The binder covers a surface of bacterial leucyl/phenylalanyl-tRNA--protein transferase where strands, helices and loops meet. The strands contribute several hydrophobic side chains, and the helices and loops around them mix polar, charged and nonpolar groups.

Target sequence: MAVYMLNEDIVFPAPELADEDGLLAVGGDLSIERLILAYVNGIFPWYGEDDDILWWCPKKRFIIKPEKIKISKSMKKILRNGGFQVKFDEDFSAVISNCKELREDKEGTWINNDMKEAYINLFDHGFASSVETYKDGELVGGLYGVKIGKCFFGESMFSKVSNASKVALITLAKRLEEEGFQFIDCQMYTSHLESMGGEFVEWNTFKEMIKKGIGDSE

Starting sequence of the 90-residue minibinder: MTRKEKALKLAERISYSLADRALKIQAYIKAAEKGKDTVPPATDGPSFYGSSVSKEEHLENLADNMEATVEILQKLIDVLEGKDNDDDDQ

Backbone model:
Amino acid sequence: MAVYMLNEDIVFPAPELADEDGLLAVGGDLSIERLILAYVNGIFPWYGEDDDILWWCPKKRFIIKPEKIKISKSMKKILRNGGFQVKFDEDFSAVISNCKELREDKEGTWINNDMKEAYINLFDHGFASSVETYKDGELVGGLYGVKIGKCFFGESMFSKVSNASKVALITLAKRLEEEGFQFIDCQMYTSHLESMGGEFVEWNTFKEMIKKGIGDSE
Amino acid sequence: MTRKEKALKLAERISYSLADRALKIQAYIKAAEKGKDTVPPATDGPSFYGSSVSKEEHLENLADNMEATVEILQKLIDVLEGKDNDDDDQ
């Protein structure tokens, strides 16, 4: 299985050429143009500090359809009584910084400084969004992702107190349902996200959902 | 989708859920052996969810995950018995 080497041309090999682990290509850059091209094709960067840029497109894609967000009985109580206040786009830099700082020492494959700067740049240009969960005036959780048209590609979340990231995710899903979004992309399966309403989607269906969300003729 | 195709997709979801659960149990055991109060994410792969959580929240998440898996299994049983009328068709 060949891994493709990118150059300065803003192109990717066909996403279907990703290997069994989802690795598609190496190199390129984190320019806004390349990142947008990547996400609208279901491709995303994920690599460790001091590594070459790695581009992924997992064949088993996991999503949450906003209208199918599952809210457990215990989470309903927390949303009513937990004292959380949720904001959008209030402090993108703080959200992504917290996600970066919660890495574990094991692999070093978390958000690096170059990615952090690139995603702040996406936010400044209107292609990323953050959700902030506050309690007693303090930022205690949140999430961020890439937002292109009616597609939300979830990148990372953090929680400093129990359930703060779940509060953010549920609030996001409700907002995205109201706005007619196609999905919240979760990339890879976790049973945690499945318990919140996540599901696998076939690759061809996911491609069609992206096309619909970015405004290709329907 | 055919009934067989629906059943196979549901079985695949159950298989992923069980494999993921094994990883989460291993992560809990490793944290407990090291005397840690938090459990790191079970995987470093590209995934939207990646926060370390308390031992208590980790177990609560496992319980919620079990409930979700049972629901998928019930859907599979319904498909095999010819009773499914759900919205998962495409």

All structures and outcomes here are computed predictions rather than measurements, and real binding may differ. Each mutant is built on the reference, meaning the best design so far, and compared with it. Target residues are always labelled as such; all others belong to the binder.

## Mutant 1: E71D

Once E71D is in the sequence, predicted affinity is about unchanged. The edit shortens an acidic side chain in helix 2 and keeps its charge. Neither the start nor the mutant can be placed reliably on the target, so there are no contacts to compare. The start remains the reference.

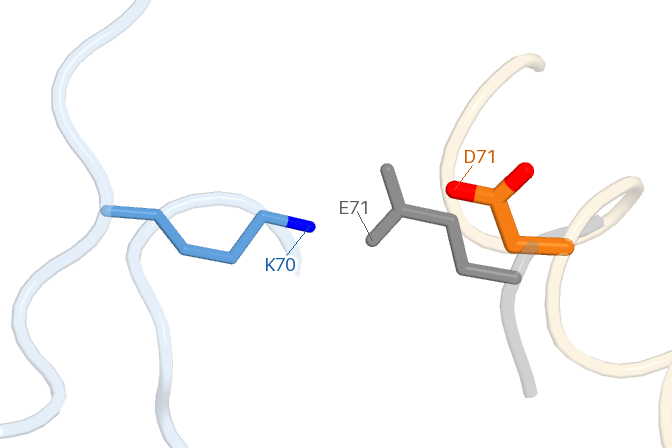
E71D near target K70, with the old side chain in gray, the new one in orange and the target in blue. The close-ups each come from a single predicted structure, whose polar contacts are dashed; a bond that most other predictions lack is treated as absent in the text.

## Mutant 2: S17T, Y49D, N65I

Modelling S17T, Y49D and N65I against the target places the mutant level with the reference. Unlike the start, it has a definite placement. T17 in helix 1 hydrogen-bonds to target Y189 and E194, loop residue D49 to target T190 and H192, and I65 in helix 2 rests against target S191 and H192. These contacts bring no evident advantage, and the edits are dropped.

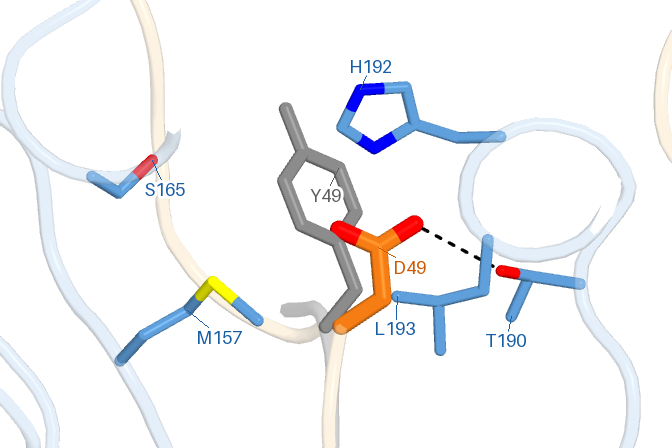
Y49D with target M157, S165, T190, H192 and L193.

## Mutant 3: S17E

After S17E, the binder is predicted to hold the target more loosely than the reference does. A small hydroxyl side chain in helix 1 becomes a longer, negative one. With neither design reliably positioned, contacts cannot explain the decline. S17 stays.

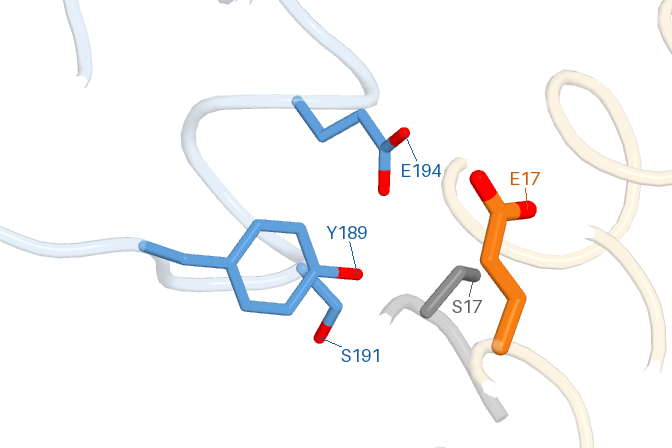
S17E beside target Y189, S191 and E194.

## Mutant 4: Y49Q, N61D, A68N

Entry for Y49Q, N61D and A68N: relative to the reference, predicted binding improves. The binder goes from an uncertain placement to a defined one. The backbone of loop residue Q49 hydrogen-bonds to target S156 and to the backbone of target M157. In helix 2, D61 forms a salt bridge with target K166, and N68 hydrogen-bonds to target K70.

Pairing the loop with a strand while giving the lysines polar partners plausibly settles the binder, though no single edit can be credited. This mutant becomes the reference.

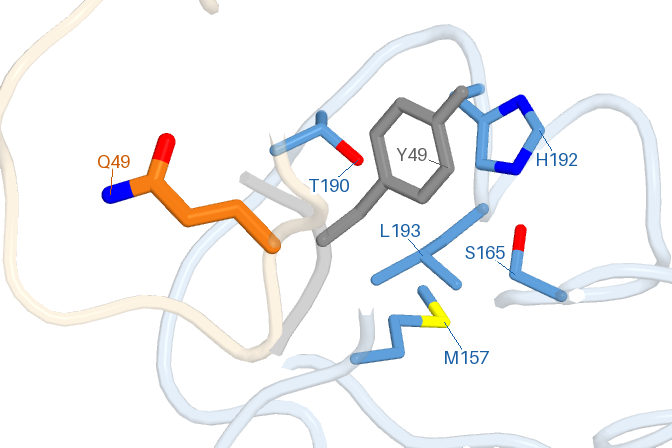
Y49Q among target M157, S165, T190, H192 and L193.

## Mutant 5: K24Q, S51K, D61N

With K24Q, S51K and D61N in place, affinity is expected to stay about the same. Position 24 in helix 1 loses a faint contact with target S191. Loop residue S51 lies against target L102 and F158 and bonds to the backbone of target M157 and S159, whereas K51 only grazes target C99 and M157.

N61 replaces the salt bridge to target K166 with a hydrogen bond and leans on target H192, while S54 gains a bond to target S162. Gains may offset losses, and the reference stands.

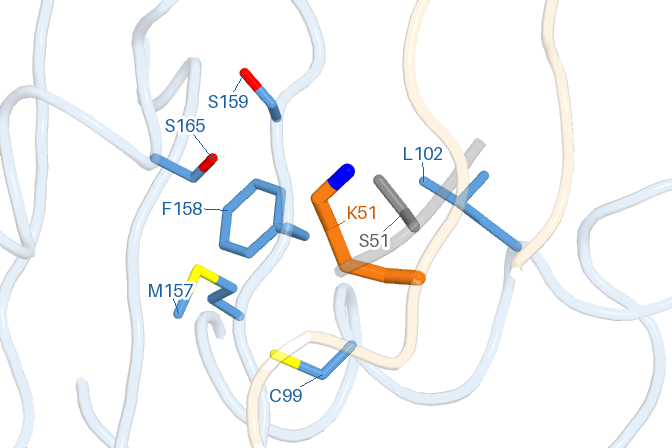
S51K with target C99, L102, M157, F158 and S159.

## Mutant 6: F48Y

The prediction for F48Y places it below the reference. Loop residue F48 nestles among target L143, G154, E155, S156, M157, I184 and C186, and its backbone bonds to target C186 and Q187. With tyrosine, the binder no longer has a reliable placement. The added hydroxyl probably lacks room or a polar partner in this largely hydrophobic pocket. F48 is retained.

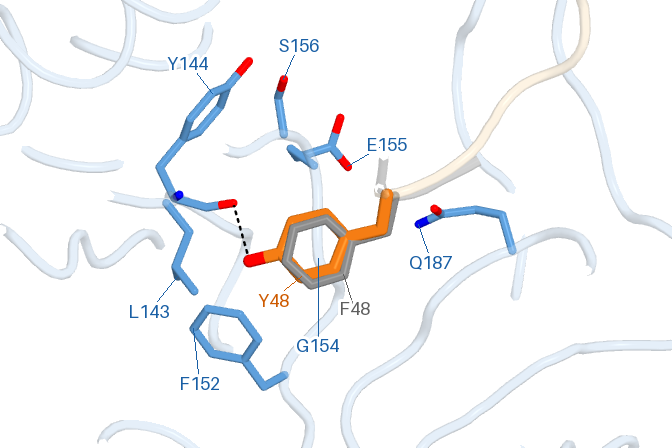
F48Y amid target L143, Y144, F152, G154, E155, S156 and Q187.

## Mutant 7: R21N, G50P

After R21N and G50P, the modelled binder holds the target far more tightly than the reference does. R21 in helix 1 has no lasting partner, but the shorter N21 hydrogen-bonds to target S191. In the loop, P50 sits against target M157, which glycine only brushes.

Elsewhere, P46 gains a backbone pairing with target M188, S54 bonds to target S162, and E57 meets target N163. Backbone bonds from F48 to target Q187 and from Q49 to target S156 and M157 disappear. Proline may stiffen the loop in a suitable shape, but its effect cannot be separated from that of N21. Both edits carry forward in the new reference.

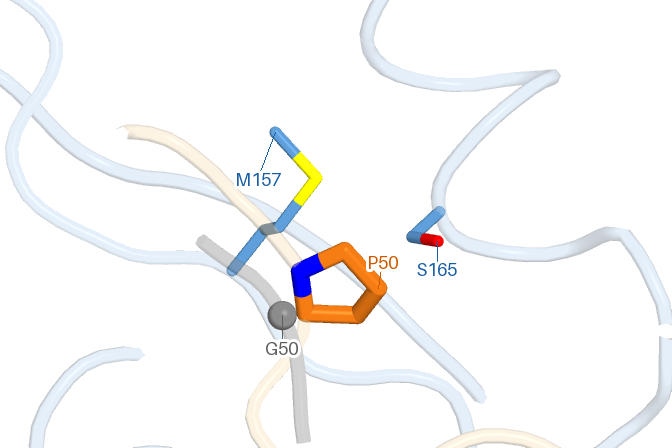
G50P next to target M157 and S165.

## Mutant 8: K24Q, S51W

Entry for K24Q and S51W: computed binding stays about level with the reference. Q24 again gives up a marginal contact with target S191. S51 contacts target L102 and R103 and pairs with the backbone of target M157, while the bulky W51 merely skims target C99 and M157. As with lysine, the serine's contacts appear dispensable. Neither edit is kept.

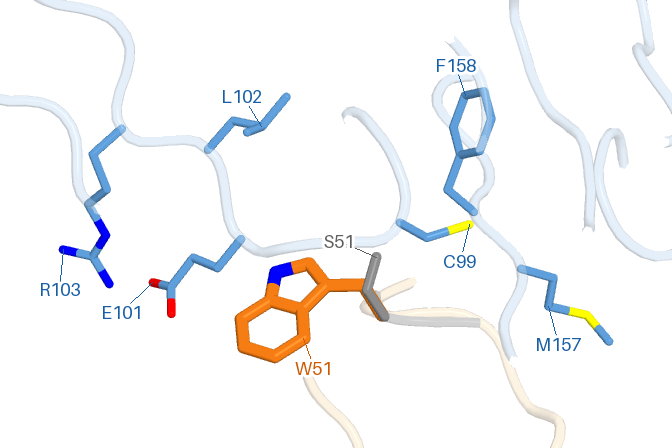
S51W with target C99, L102, R103, M157 and F158.

## Mutant 9: E57D, I72N

Once E57D and I72N are in helix 2, predicted affinity is lower. E57 lies along target S162, N163 and K166, bonding to the backbone of target N163 and forming a salt bridge with target K166. D57 reaches only target S162, which suggests that length matters as well as charge. N72 turns a slight contact with target E194 into a hydrogen bond.

P50 and D61 gain contacts with target H192, but N65 loses its packing there, and the bonds from P46 to target M188 and S54 to target S162 vanish. Either edit could be responsible, and both are dropped.

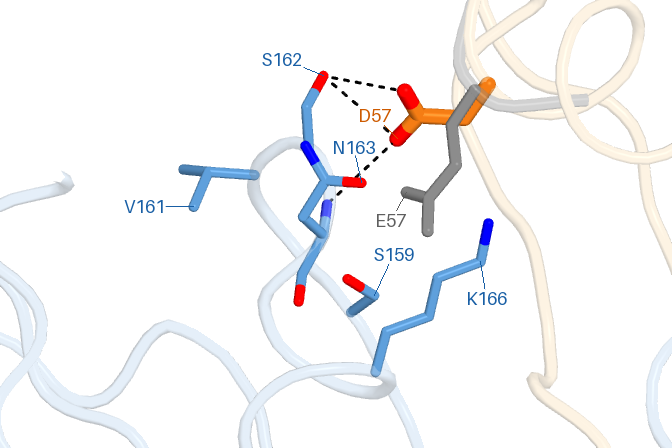
E57D beside target S162, N163 and K166.

## Mutant 10: Q49H

Modelled against the target, Q49H falls below the reference. Both residues bond through their backbone to target R103, so the local contact does not explain the result. Farther away, E57 loses its packing with target N163 and its salt bridge to target K166, and D61 slips off target H192. The ring may shift how the loop and helix 2 sit together. Q49 stays.

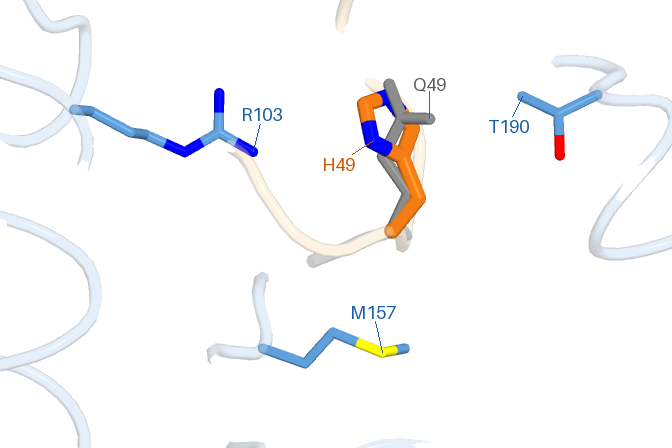
Q49H with target R103, M157 and T190.

## Mutant 11: R13Y, S47W, E60S

After R13Y, S47W and E60S, the binder's predicted grip is looser than the reference's. Position 13 in helix 1 trades a salt bridge with target E194 for packing against target E194 and F200 and a bond to the latter's backbone. In the loop, S47 bonds to the backbone of target M188, whereas W47 lies against target M188 and T190. S60 loses a faint contact with target N163.

Although P40 and F48 pick up contacts, the backbone pairings of P46 with target M188 and F48 with target C186 break. Tryptophan may displace the loop, and the lost salt bridge may add to the cost. The reference is kept.

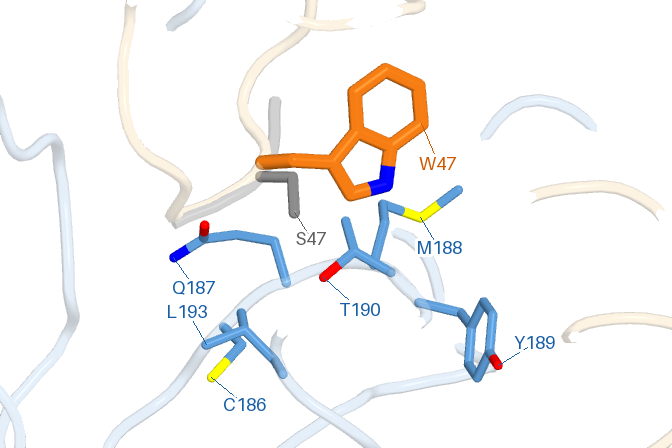
S47W alongside target C186, Q187, M188, Y189 and T190.

## Mutant 12: N21M, E57Q

Entry for N21M and E57Q: relative to the reference, predicted binding deteriorates. M21 lacks the asparagine's hydrogen bond to target S191 and hardly reaches it. Q57 bonds to target S162 and the backbone of target N163 but, being neutral, has no salt bridge with target K166.

D64 now pairs with that lysine and I72 settles against target E194, while P46, S54 and D61 lose contacts. The missing charge and the missing amide are both plausible causes. Neither edit is carried forward.

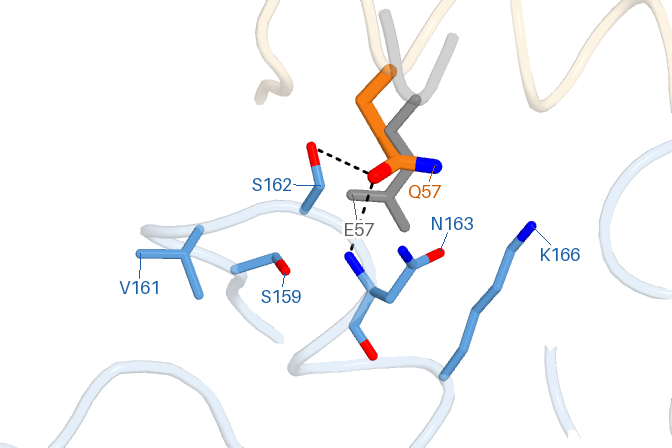
E57Q near target S162, N163 and K166.

## Mutant 13: K24I, E57F, E71W

With K24I, E57F and E71W in the sequence, expected affinity is far lower. I24, like lysine, only grazes target S191. F57 retains contact with target S162 but loses target N163 and K166. W71 gives up the salt bridge to target K70 and finds no replacement.

New contacts at P50, S51 and S52 accompany losses at P46 and N65. Removing acidic partners from both target lysines is a likely explanation, although the edits are not tested separately. All are discarded.

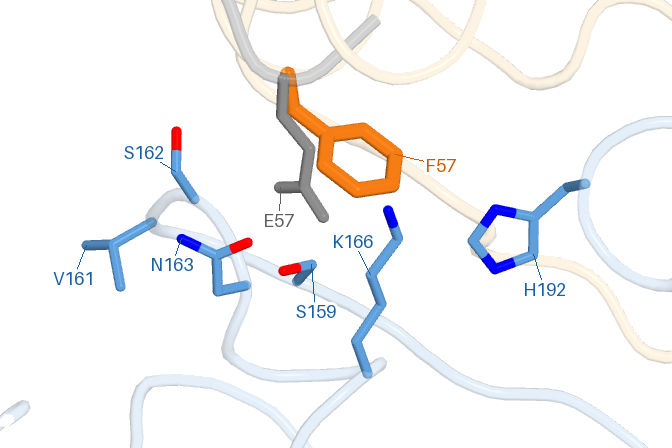
E57F with target S162, N163, K166 and H192.

## Mutant 14: P40V, A42I, S47G

Computation places the loop edits P40V, A42I and S47G below the reference. V40 loses the proline's contact with target K106, and position 42 has no stable contact in either form. G47 lacks the serine's bond to the backbone of target M188 and only brushes target E155, C186 and Q187.

P46 also loses its backbone pairing, and E57 and D61 lose some packing. Removing a proline and adding a glycine may leave the loop too flexible. The reference stands.

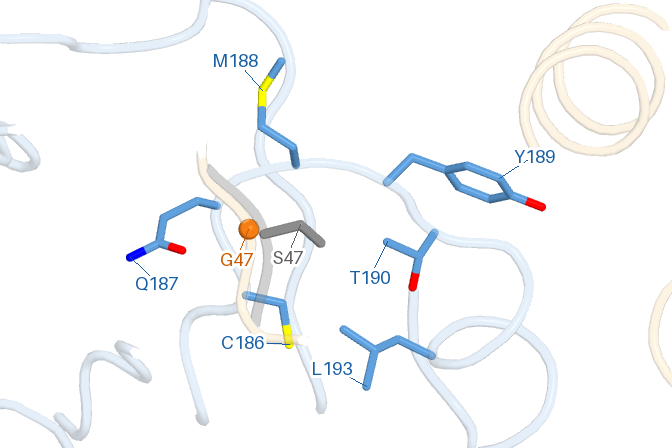
S47G beside target C186, Q187, M188, Y189 and T190.

## Mutant 15: N65A

After N65A, the binder is predicted to hold the target more tightly than the reference does. N65 in helix 2 hydrogen-bonds to target S191, H192 and S195, while A65 simply rests against target S191. The contacts alone do not explain the gain. Possibly the asparagine's bonds do not repay the cost of shedding water, and alanine also favors a helix. This mutant becomes the reference.

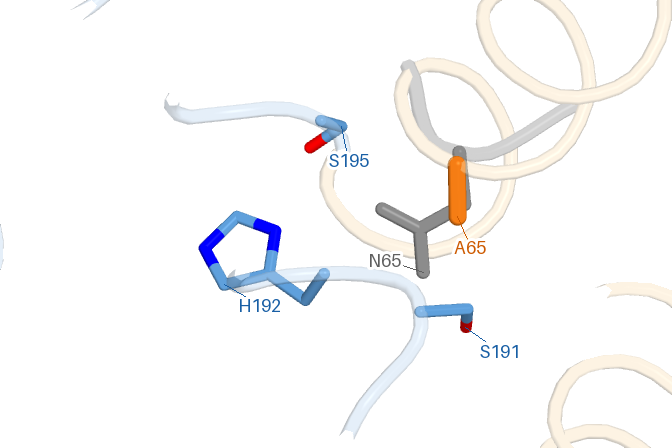
N65A facing target S191, H192 and S195.

## Mutant 16: S54T, E60S

Entry for S54T and E60S: modelled binding is essentially unchanged from the reference. In the loop, T54 preserves the hydrogen bond to target S162 and adds some packing there, as suits a slightly larger hydroxyl residue. S60 loses only a glancing contact with target N163. Neither edit is adopted.

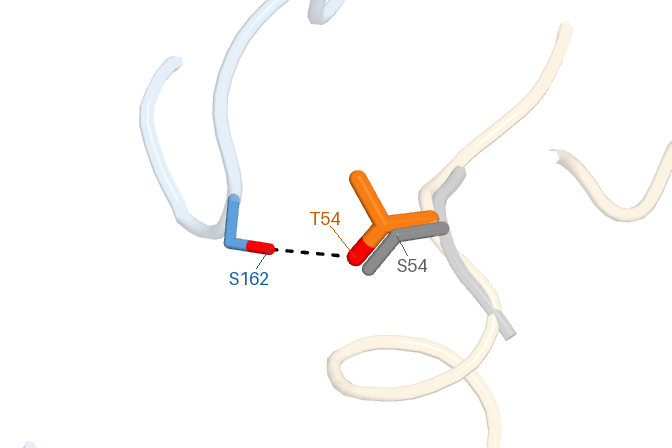
S54T next to target S162.

## Mutant 17: D64E

Once D64E is in the sequence, predicted affinity stays about the same. D64 in helix 2 skims target S72 and S195, and the longer E64 also brushes target S74 and H192. Neither makes a firm interaction, which probably explains the indifference to length. D64 stays.

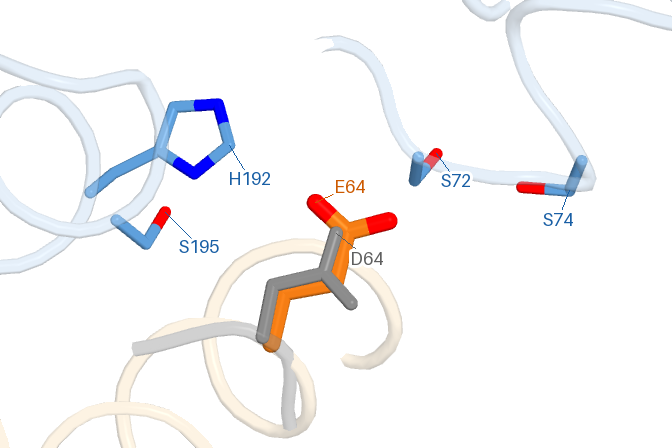
D64E with target S72, S74, H192 and S195.

## Mutant 18: E12A, R13E, A65S

Modelling E12A, R13E and A65S against the target places the mutant far below the reference. In helix 1, A12 loses the salt bridge to target K60, and E13 puts a negative charge near target E194, where arginine forms a salt bridge. S65 keeps alanine's contact with target S191 and adds hydrogen bonds to target S191 and H192.

Disrupted charge pairing is a likely cause, though the return of a polar residue at 65 may contribute. The edits are dropped.

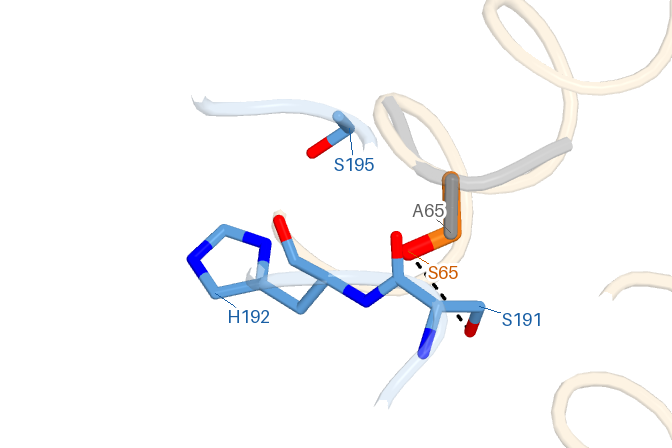
A65S beside target S191, H192 and S195.

## Overall best design

Mutant 15 is the best of the series, with a confidently modelled interface and far better predicted binding than the start. It carries R21N, Y49Q, G50P, N61D, N65A and A68N.

Final sequence: MTRKEKALKLAERISYSLADNALKIQAYIKAAEKGKDTVPPATDGPSFQPSSVSKEEHLEDLADAMENTVEILQKLIDVLEGKDNDDDDQ

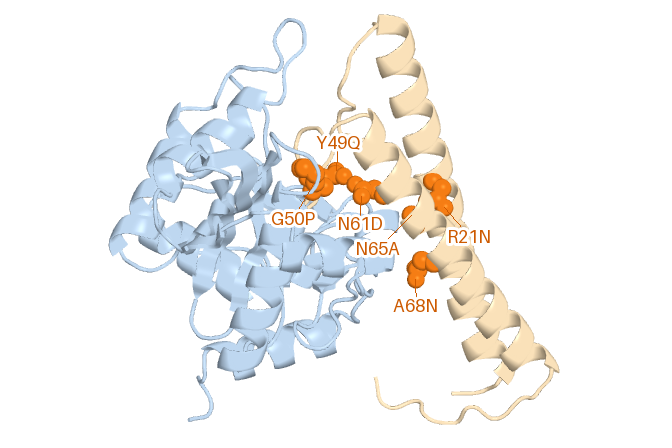
The whole final complex, with the target in pale blue, the binder in pale orange and side chains that differ from the start as orange spheres.

## What this target wants from a binder

In the loop, the predictions favor phenylalanine at 48, set among the target's strands, with backbone pairing from P46 to target M188 and from F48 to target C186. They favor glutamine over histidine at 49 and, on evidence from combined edits, a small hydroxyl at 47 and proline at 50.

On the helices, the favored design matches the target's charges: K9 and R13 meet target E202 and E194, E12 meets target K60, E57 and D61 meet target K166, and E71, supported by the amide of N68, meets target K70. The aromatic Y16 lies against target Y189 and F200, while polar D20 and N21 bond to target S191. At 65, alanine is preferred to asparagine. Most other helix preferences rest on grouped edits or on contacts alone.

Positions 24, 51, 54, 60 and 64 appear more tolerant. The predictions argue against tyrosine at 48 and, less directly, against tryptophan or glycine at 47, a shortened or uncharged residue at 57, and broken charge pairs at 12, 13 and 71, particularly an acid facing target E194.